Minibinder variants against an ascorbate-specific PTS EIIA component

The site on this target, the ascorbate-specific PTS system EIIA component from Bacillota, mixes two kinds of chemistry. Leucine, isoleucine and methionine side chains offer a greasy surface, while histidines, charged residues and loop backbone lie close beside them. A binder must cover the first kind without stripping water from the second and leaving it unpaired. The binder here is a 66-residue minibinder that meets the site with two helices.

Target sequence: MLSDLLNAHTIQVEDGSAYTWEDAIRKAAQPLIDLKFVETAYVDSMIDVVKEEGPYINIGPQVALAHARPNDSVHKIGLSLLKTNSSVDLVSEDHPVKLWFVLAATDSNSHLSVIQQLMTVLTNNDILNKLLEAPTVDAVMDALDEADEAEQ

Starting binder: GPMTPEELERDRKLLQRIDDLLHGMQRAYSREVQALGASGGEWYEIFVRQAARFVAAMEQAIRESQ

A model of the two together, with the target as the first chain:
């Protein structure tokens, strides 16, 4: 369940109005760095992908999913989320984002499971809107718990 | 126990393929939303369709790797 991967240690809610998109990705990834799931080089790789290939990390309205290929800088599967109360433009004003997911993956089965759970949540419009509007970490966690209950 | 070298390489190739599919879905979503512009209001339906295609492709890739 997505609520097993995202918790008070890996969810952040901040204003975001002073952030660049690079700041948002780095901030979103920081809990995984602090937990030693990834190194800063893995986060640098995520940012480099956007710089080289363009701002194509959106996976829904105002939702970004940053990840990089597994390498020596990723040690454990993890998912983190930064929700910003102000949207941050991903590269340009055409791509405003409020939900910044960071995925660290070490094996295909865990990667698949996380992606399937994430897609299930993000395709539920009521849950997605609650996440986009959540003013606190607890509100984010409540929406994720509601998503888990809806699947039963 | 730990994966054998052969299992690790198979897993690495599957991860790379899943990553390629995810980037493909992200690009397809972004391009379709961009084509409709800010006033379209259809972004959610586009996302649901693209997400469904991605999940199906991911499941197929896993079946083929086994």

All structures and outcomes here are computed predictions, with no experimental confirmation. Each variant is made from, and compared with, the best design so far, called the template.

Variant 1. With F to K at position 54, the binder's predicted hold on the target loosens. F54, on the second helix, rests against target I115 and M119. The lysine variant cannot be placed reliably, so its contacts are unknown, but a charge is probably unwelcome beside these nonpolar residues.

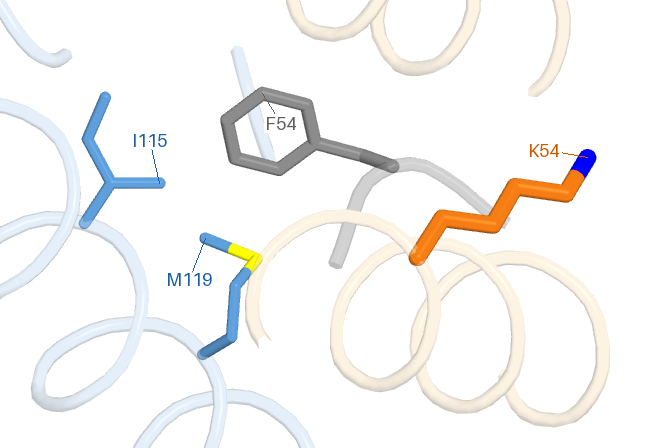
F to K at position 54, with the old side chain in gray, the new one in orange, and target I115 and M119 in blue. The close-ups each come from a single predicted structure, whose polar contacts are dashed; the text goes by what most predictions agree on, which may be fewer bonds.

Variant 2. After S to A at position 30, predicted affinity is essentially unchanged. The serine only grazes target Y56 and N58, and alanine makes no lasting contact, so the hydroxyl appears to contribute little. The starting binder remains the template.

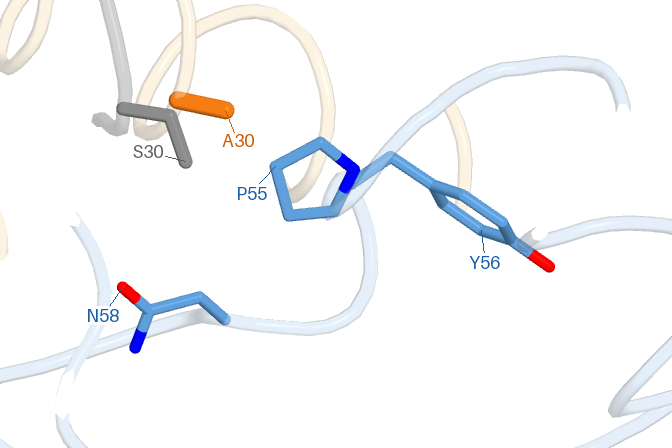
S to A at position 30, near target P55, Y56 and N58.

Variant 3. For G to D at position 40, the modelled interface is likely far better than the template's. Neither residue touches the target steadily, so direct contact does not explain the gain. Elsewhere, binder Q16 gains a hydrogen bond to the backbone of target P70, and binder I18 meets target H111. Replacing a flexible glycine may steady the second helix. This variant becomes the template.

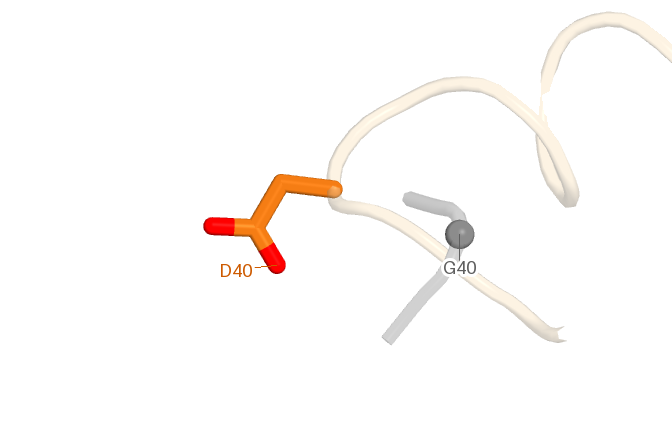
G to D at position 40, with the old binder overlaid on the new pose and no target residue near enough to draw.

Variant 4. In silico, F to G at position 47 lowers affinity relative to the template. The ring spans target I59, G60, M119, L122 and T123, whereas glycine merely brushes I59. The mutation probably leaves this largely nonpolar patch uncovered, and may also loosen the helix.

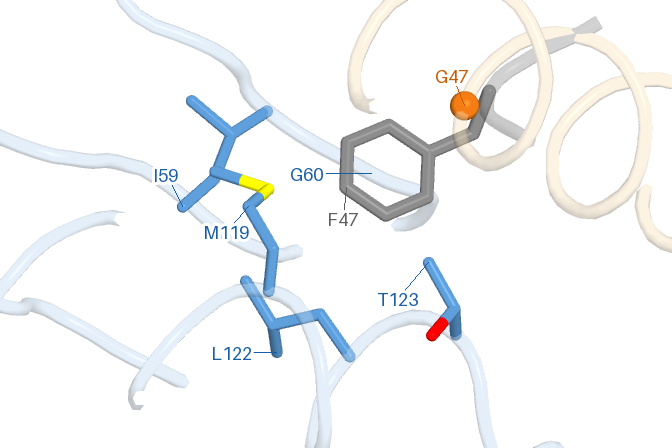
F to G at position 47, with target I59, G60, M119, L122 and T123.

Variant 5. With Q to N at position 26 and Q to I at position 34, the predicted hold loosens sharply. Binder Q26 hydrogen-bonds to target H67 and the backbone of I57 and L65. Asparagine, one carbon shorter, bonds instead to the backbone of target P55 and N58. Position 34 is marginal to the interface before and after, so lost reach at 26 is the likelier cause, though the two are not separated.

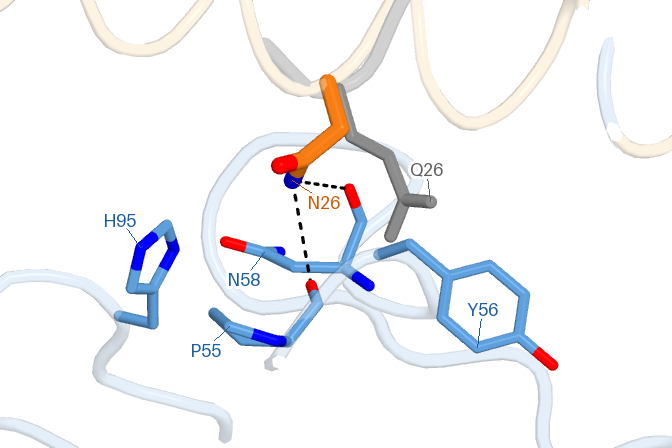
Q to N at position 26, with the old binder overlaid on the new pose, near target P55, Y56, N58 and H95.

Variant 6. After Q to T at position 26 and S to G at position 30, predicted affinity is greatly reduced, and no dependable pose emerges. Threonine is probably too short for the hydrogen bonds of binder Q26. Glycine removes a side chain that lies against target Y56 in this template, and may weaken the helix. Either mutation could be responsible.

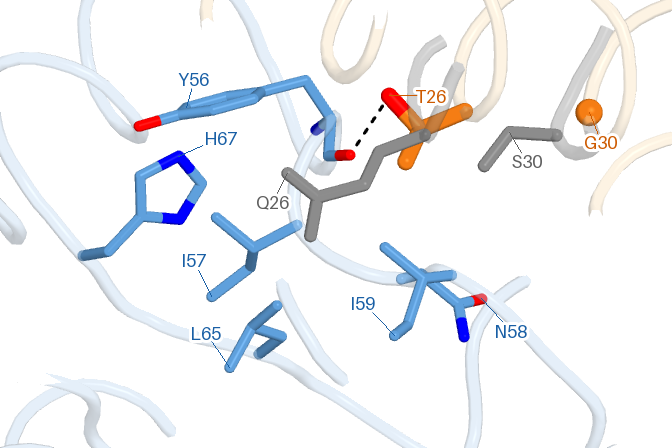
Q to T at position 26 and S to G at position 30, with target Y56, I57, N58, I59, L65 and H67.

Variant 7. For L to R at position 15 with F to M at position 47, the modelled interface is likely far worse than the template's. Binder L15 sits among target P70, T106, D107, S108 and H111. Arginine adds a hydrogen bond to the T106 backbone but gives up H111, while methionine at 47 loses target G60 and M119. Both helices thus lose some packing, and the cost cannot be assigned to one.

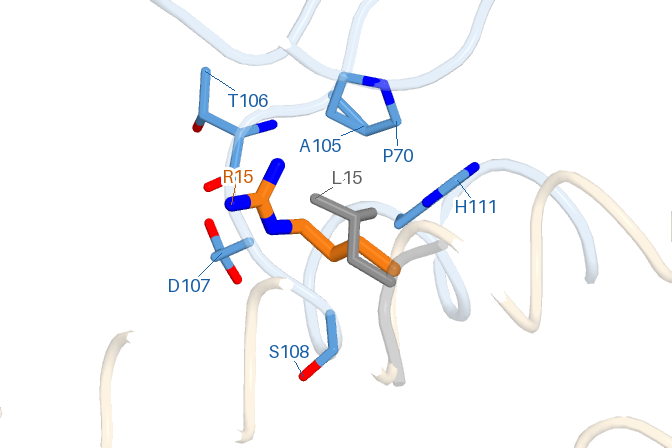
L to R at position 15, among target P70, A105, T106, D107, S108 and H111.

Variant 8. In silico, L to I at position 15 causes a steep decline in affinity. Isoleucine keeps most of leucine's neighbours but loses target T106, and binder Q16 and D19 both let go of target P70. The two side chains have the same size and similar greasiness, so shape is the probable issue: branching next to the backbone may alter how the first helix sits.

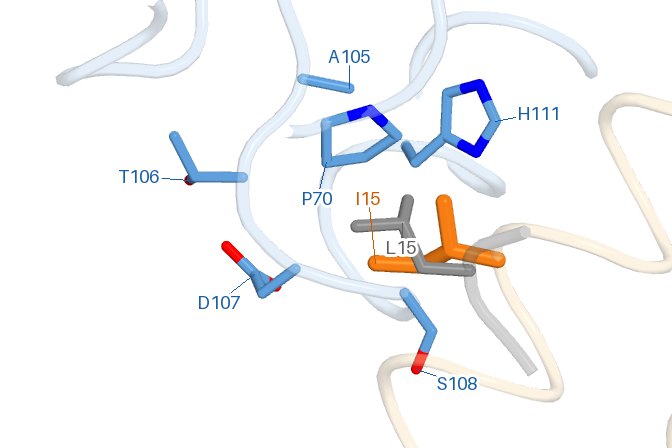
L to I at position 15, among target P70, A105, T106, D107, S108 and H111.

Variant 9. With D to N at position 11 and L to S at position 15, the predicted hold loosens. Binder D11 hydrogen-bonds to both the backbone and the side chain of target S108, whereas asparagine simply leans on target N109. Serine only skims the pocket that leucine fills. A polar anchor and a nonpolar one go together, and either loss could matter.

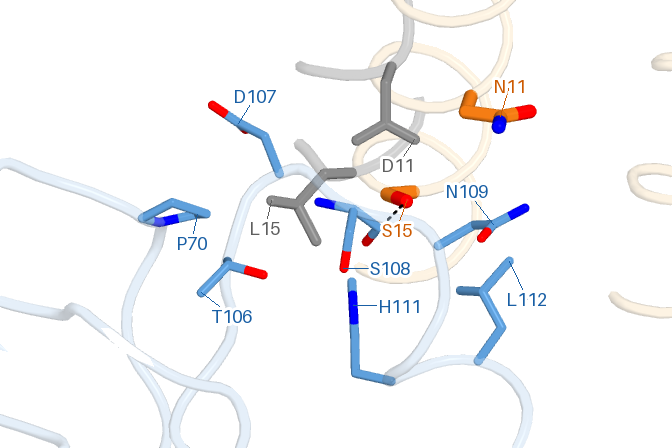
L to S at position 15 and D to N at position 11, near target P70, T106, D107, S108, N109 and H111.

Variant 10. After D to T at position 11, predicted affinity is greatly reduced. No trustworthy pose results, but the single mutation shows that this position matters by itself. Threonine lacks the charge and reach of aspartate, and probably cannot reproduce its bonds to target S108.

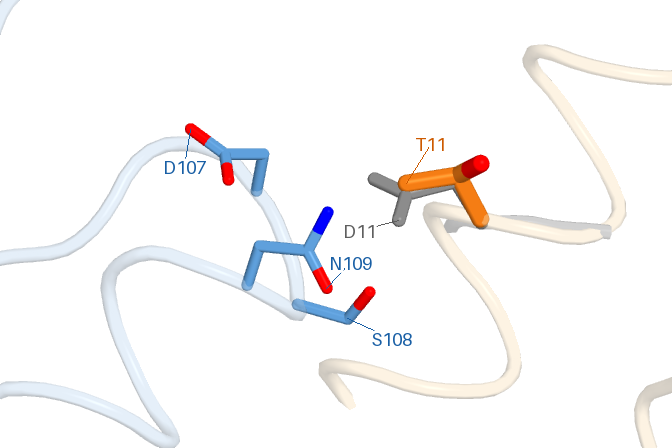
D to T at position 11, overlaid on the template's pose beside target D107, S108 and N109.

Variant 11. For L to H at position 22, the modelled interface is likely far worse than the template's. Leucine lies against target L65, H67 and I115. Histidine gains a hydrogen bond to H67 but loses I115, and binder D19 loses its bond to target H111. The new bond apparently does not repay the cost of a polar ring in a greasy spot.

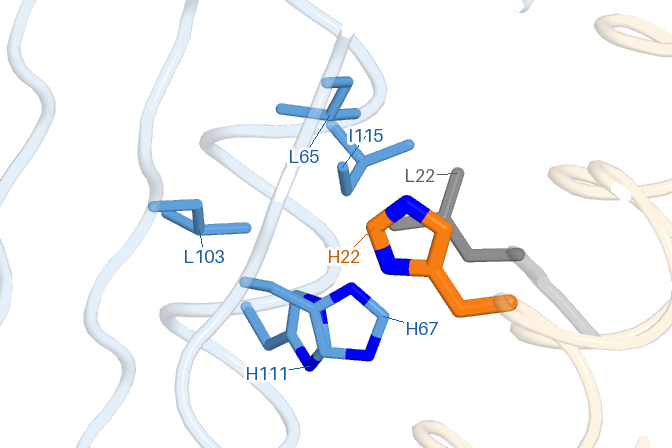
L to H at position 22, with target L65, H67, L103, H111 and I115.

Variant 12. In silico, L to N at position 22 leaves affinity far below the template's. Asparagine makes only glancing contact with target Y56, I59 and L65, and binder D19 again loses its bond to target H111. Both polar replacements suggest that nonpolar bulk here supports the neighbouring hydrogen bonds.

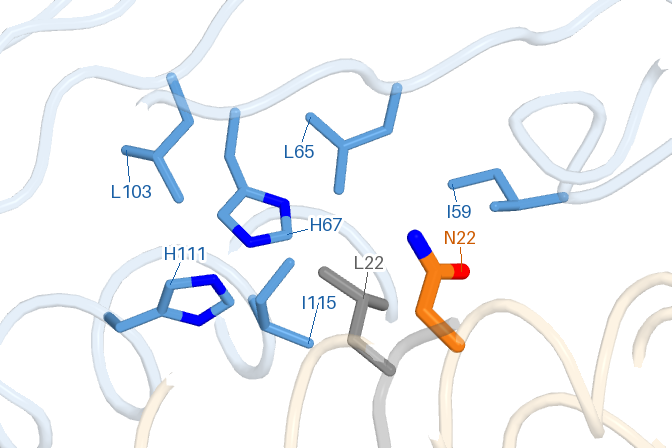
L to N at position 22, with target I59, L65, H67, L103, H111 and I115.

Variant 13. With D to Y at both positions 11 and 20, the predicted hold loosens severely, and the binder cannot be placed with any certainty. The mutations remove the carboxylate that bonds to target S108 and the one that forms a salt bridge with target R69. Given variant 10, the change at 11 could be enough to account for this.

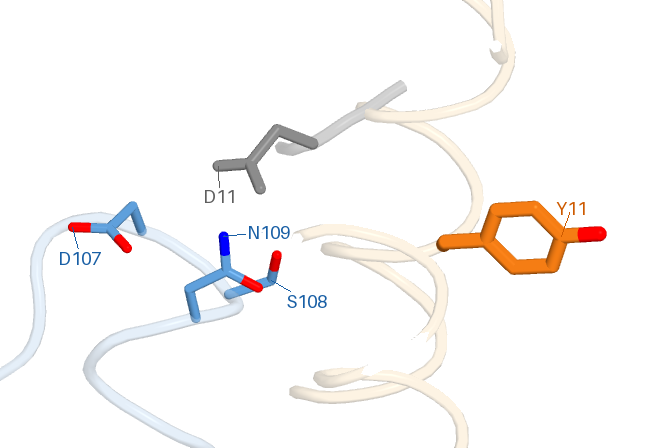
D to Y at position 11, overlaid on the template's pose beside target D107, S108 and N109.

Variant 14. After Q to L at position 16 and Y to H at position 44, predicted affinity is improved. Leucine stays against target R69 but gives up glutamine's hydrogen bonds to R69 and the P70 backbone. Histidine, like tyrosine, touches target T123 and N125 and bonds to the T123 backbone. These contacts do not explain the gain, and neither mutation can be credited alone. Both enter the template.

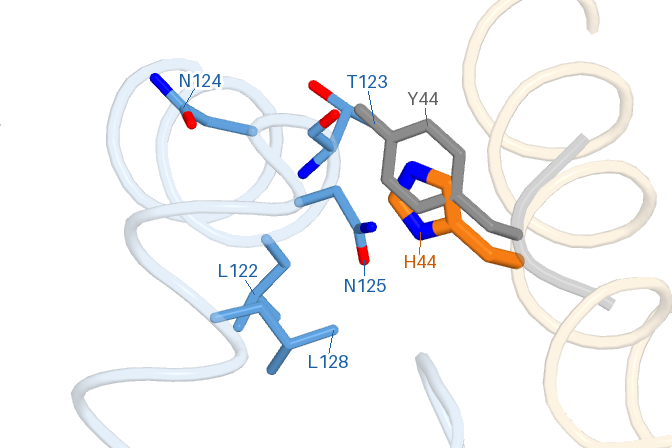
Y to H at position 44, near target L122, T123, N124, N125 and L128.

Variant 15. For L to Q at position 14 with S to H at position 30, the modelled interface is likely about equal to the template's. Glutamine touches target S108 as leucine does. Histidine keeps serine's bond to the backbone of target N58 and adds one to that of Y56, but binder Q26 loses target I57. Gains and losses may cancel, and neither mutation is kept.

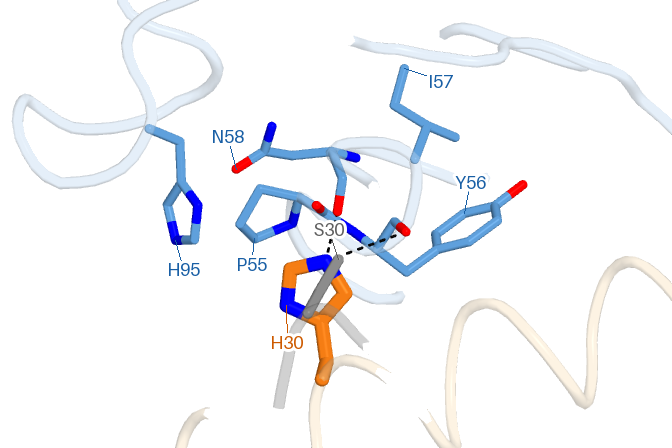
S to H at position 30, near target P55, Y56, I57, N58 and H95.

Variant 16. In silico, F to L at position 54 improves affinity over the template. Phenylalanine presses on target I115, while leucine only just reaches I115 and M119. Contacts appear elsewhere: binder A51 with target M119, binder L22 with target H111, and binder E59 with target L112. A smaller side chain that, unlike lysine, stays nonpolar may let the helices settle closer. L54 is carried forward.

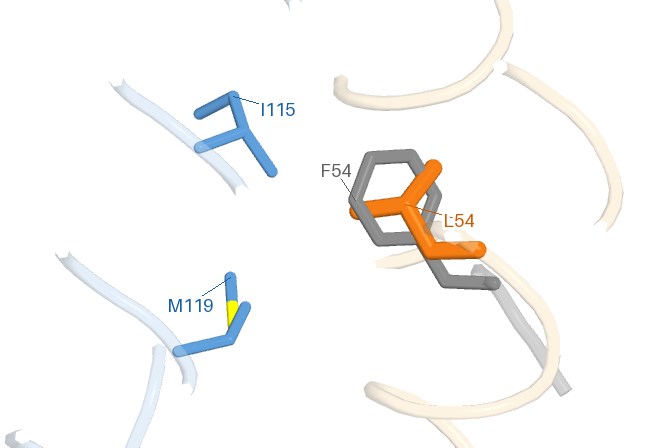
F to L at position 54, beside target I115 and M119.

Variant 17. With Y to V at position 29, the predicted hold tightens. Tyrosine covers target N58, I59 and G60, while valine hardly meets I59. Binder H23 and Q26 now rest on target Y56 and binder D40 reaches target P61, although Q26 loses target I57. Removing the large ring may let this loop fit the binder better. V29 joins the template.

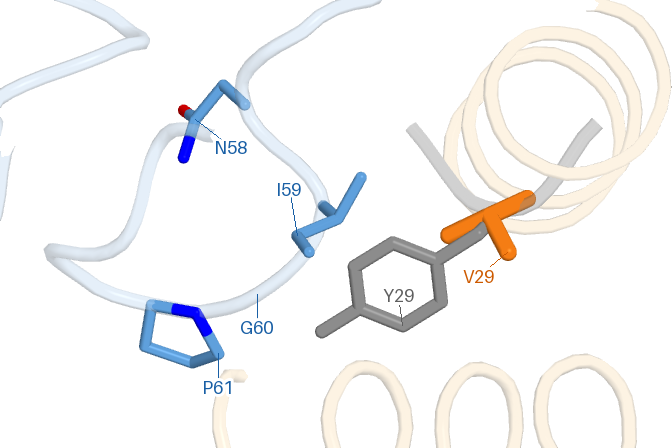
Y to V at position 29, beside target N58, I59, G60 and P61.

Variant 18. After D to L at position 20, predicted affinity is about the same. The salt bridge to target R69 disappears, and leucine finds no stable partner. The ion pair seems to add little, as is common where water competes for the charges. The template keeps D20.

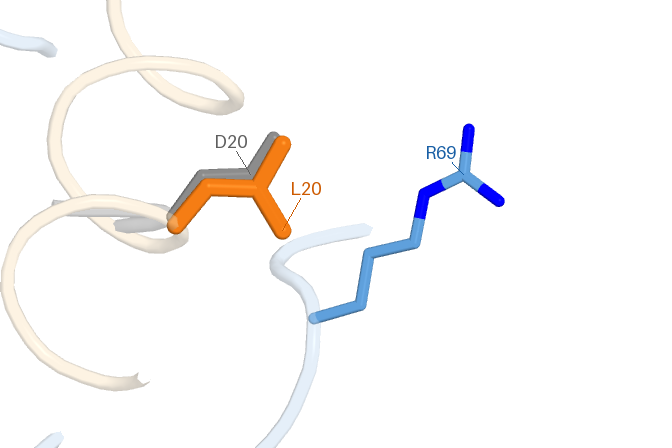
D to L at position 20, beside target R69.

Variant 19. For D to L at position 40, the modelled interface is likely on a par with the template's. Both side chains lie against target P61. Their equivalence suggests that the gain in variant 3 comes from replacing glycine rather than from adding a charge. D40 stays.

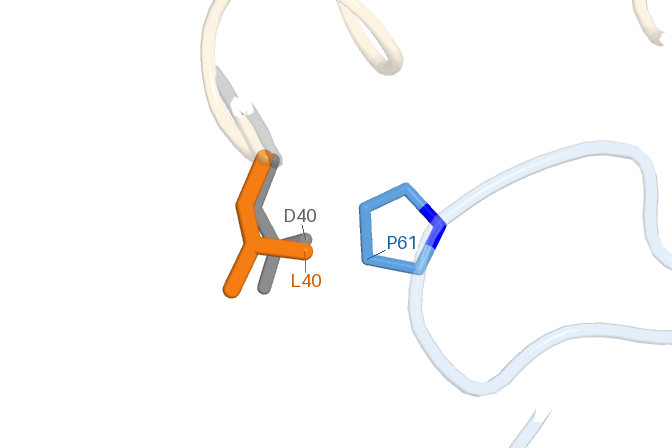
D to L at position 40, beside target P61.

The best design overall is variant 17, which has a confidently modelled interface and ranks far above the start in predicted binding. It carries Q to L at position 16, Y to V at 29, G to D at 40, Y to H at 44 and F to L at 54.

Final binder: GPMTPEELERDRKLLLRIDDLLHGMQRAVSREVQALGASDGEWHEIFVRQAARLVAAMEQAIRESQ

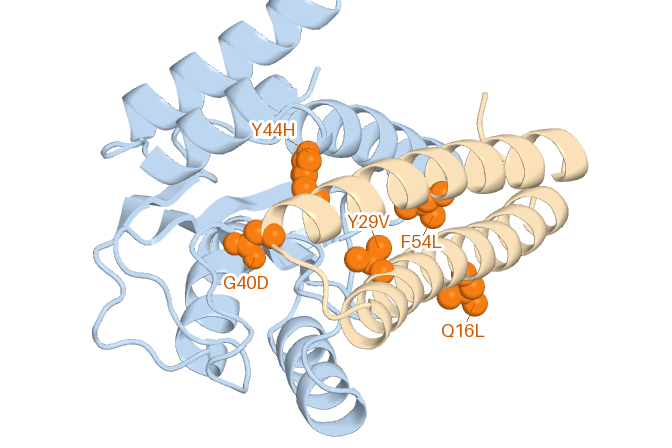
The final complex, with the target in pale blue, the binder in pale orange, and side chains that differ from the start as orange spheres.

On the binder's first helix, the predictions favor aspartate at 11 to bond with target S108, leucine at 15 between target P70 and H111, and leucine at 22 against target L65 and I115. Glutamine at 26, reaching target H67 and the L65 backbone, also appears important, though it is changed only in paired mutations. Binder D19 bonds to target H67 and H111 but is never varied.

On the second helix, they favor a large nonpolar side chain such as phenylalanine at 47, over target I59, M119 and L122, and aspartate or leucine rather than glycine at 40. More bulk is not always preferred, since leucine at 54 and, on the first helix, valine at 29 outrank the aromatics they replace. Binder positions 14, 20 and 30 tolerate some change. The predictions argue against threonine at 11, isoleucine at 15, polar residues at 22, glycine at 47, lysine at 54 and probably shorter side chains at 26. They also give no reward for a new hydrogen bond that comes at the expense of nonpolar packing.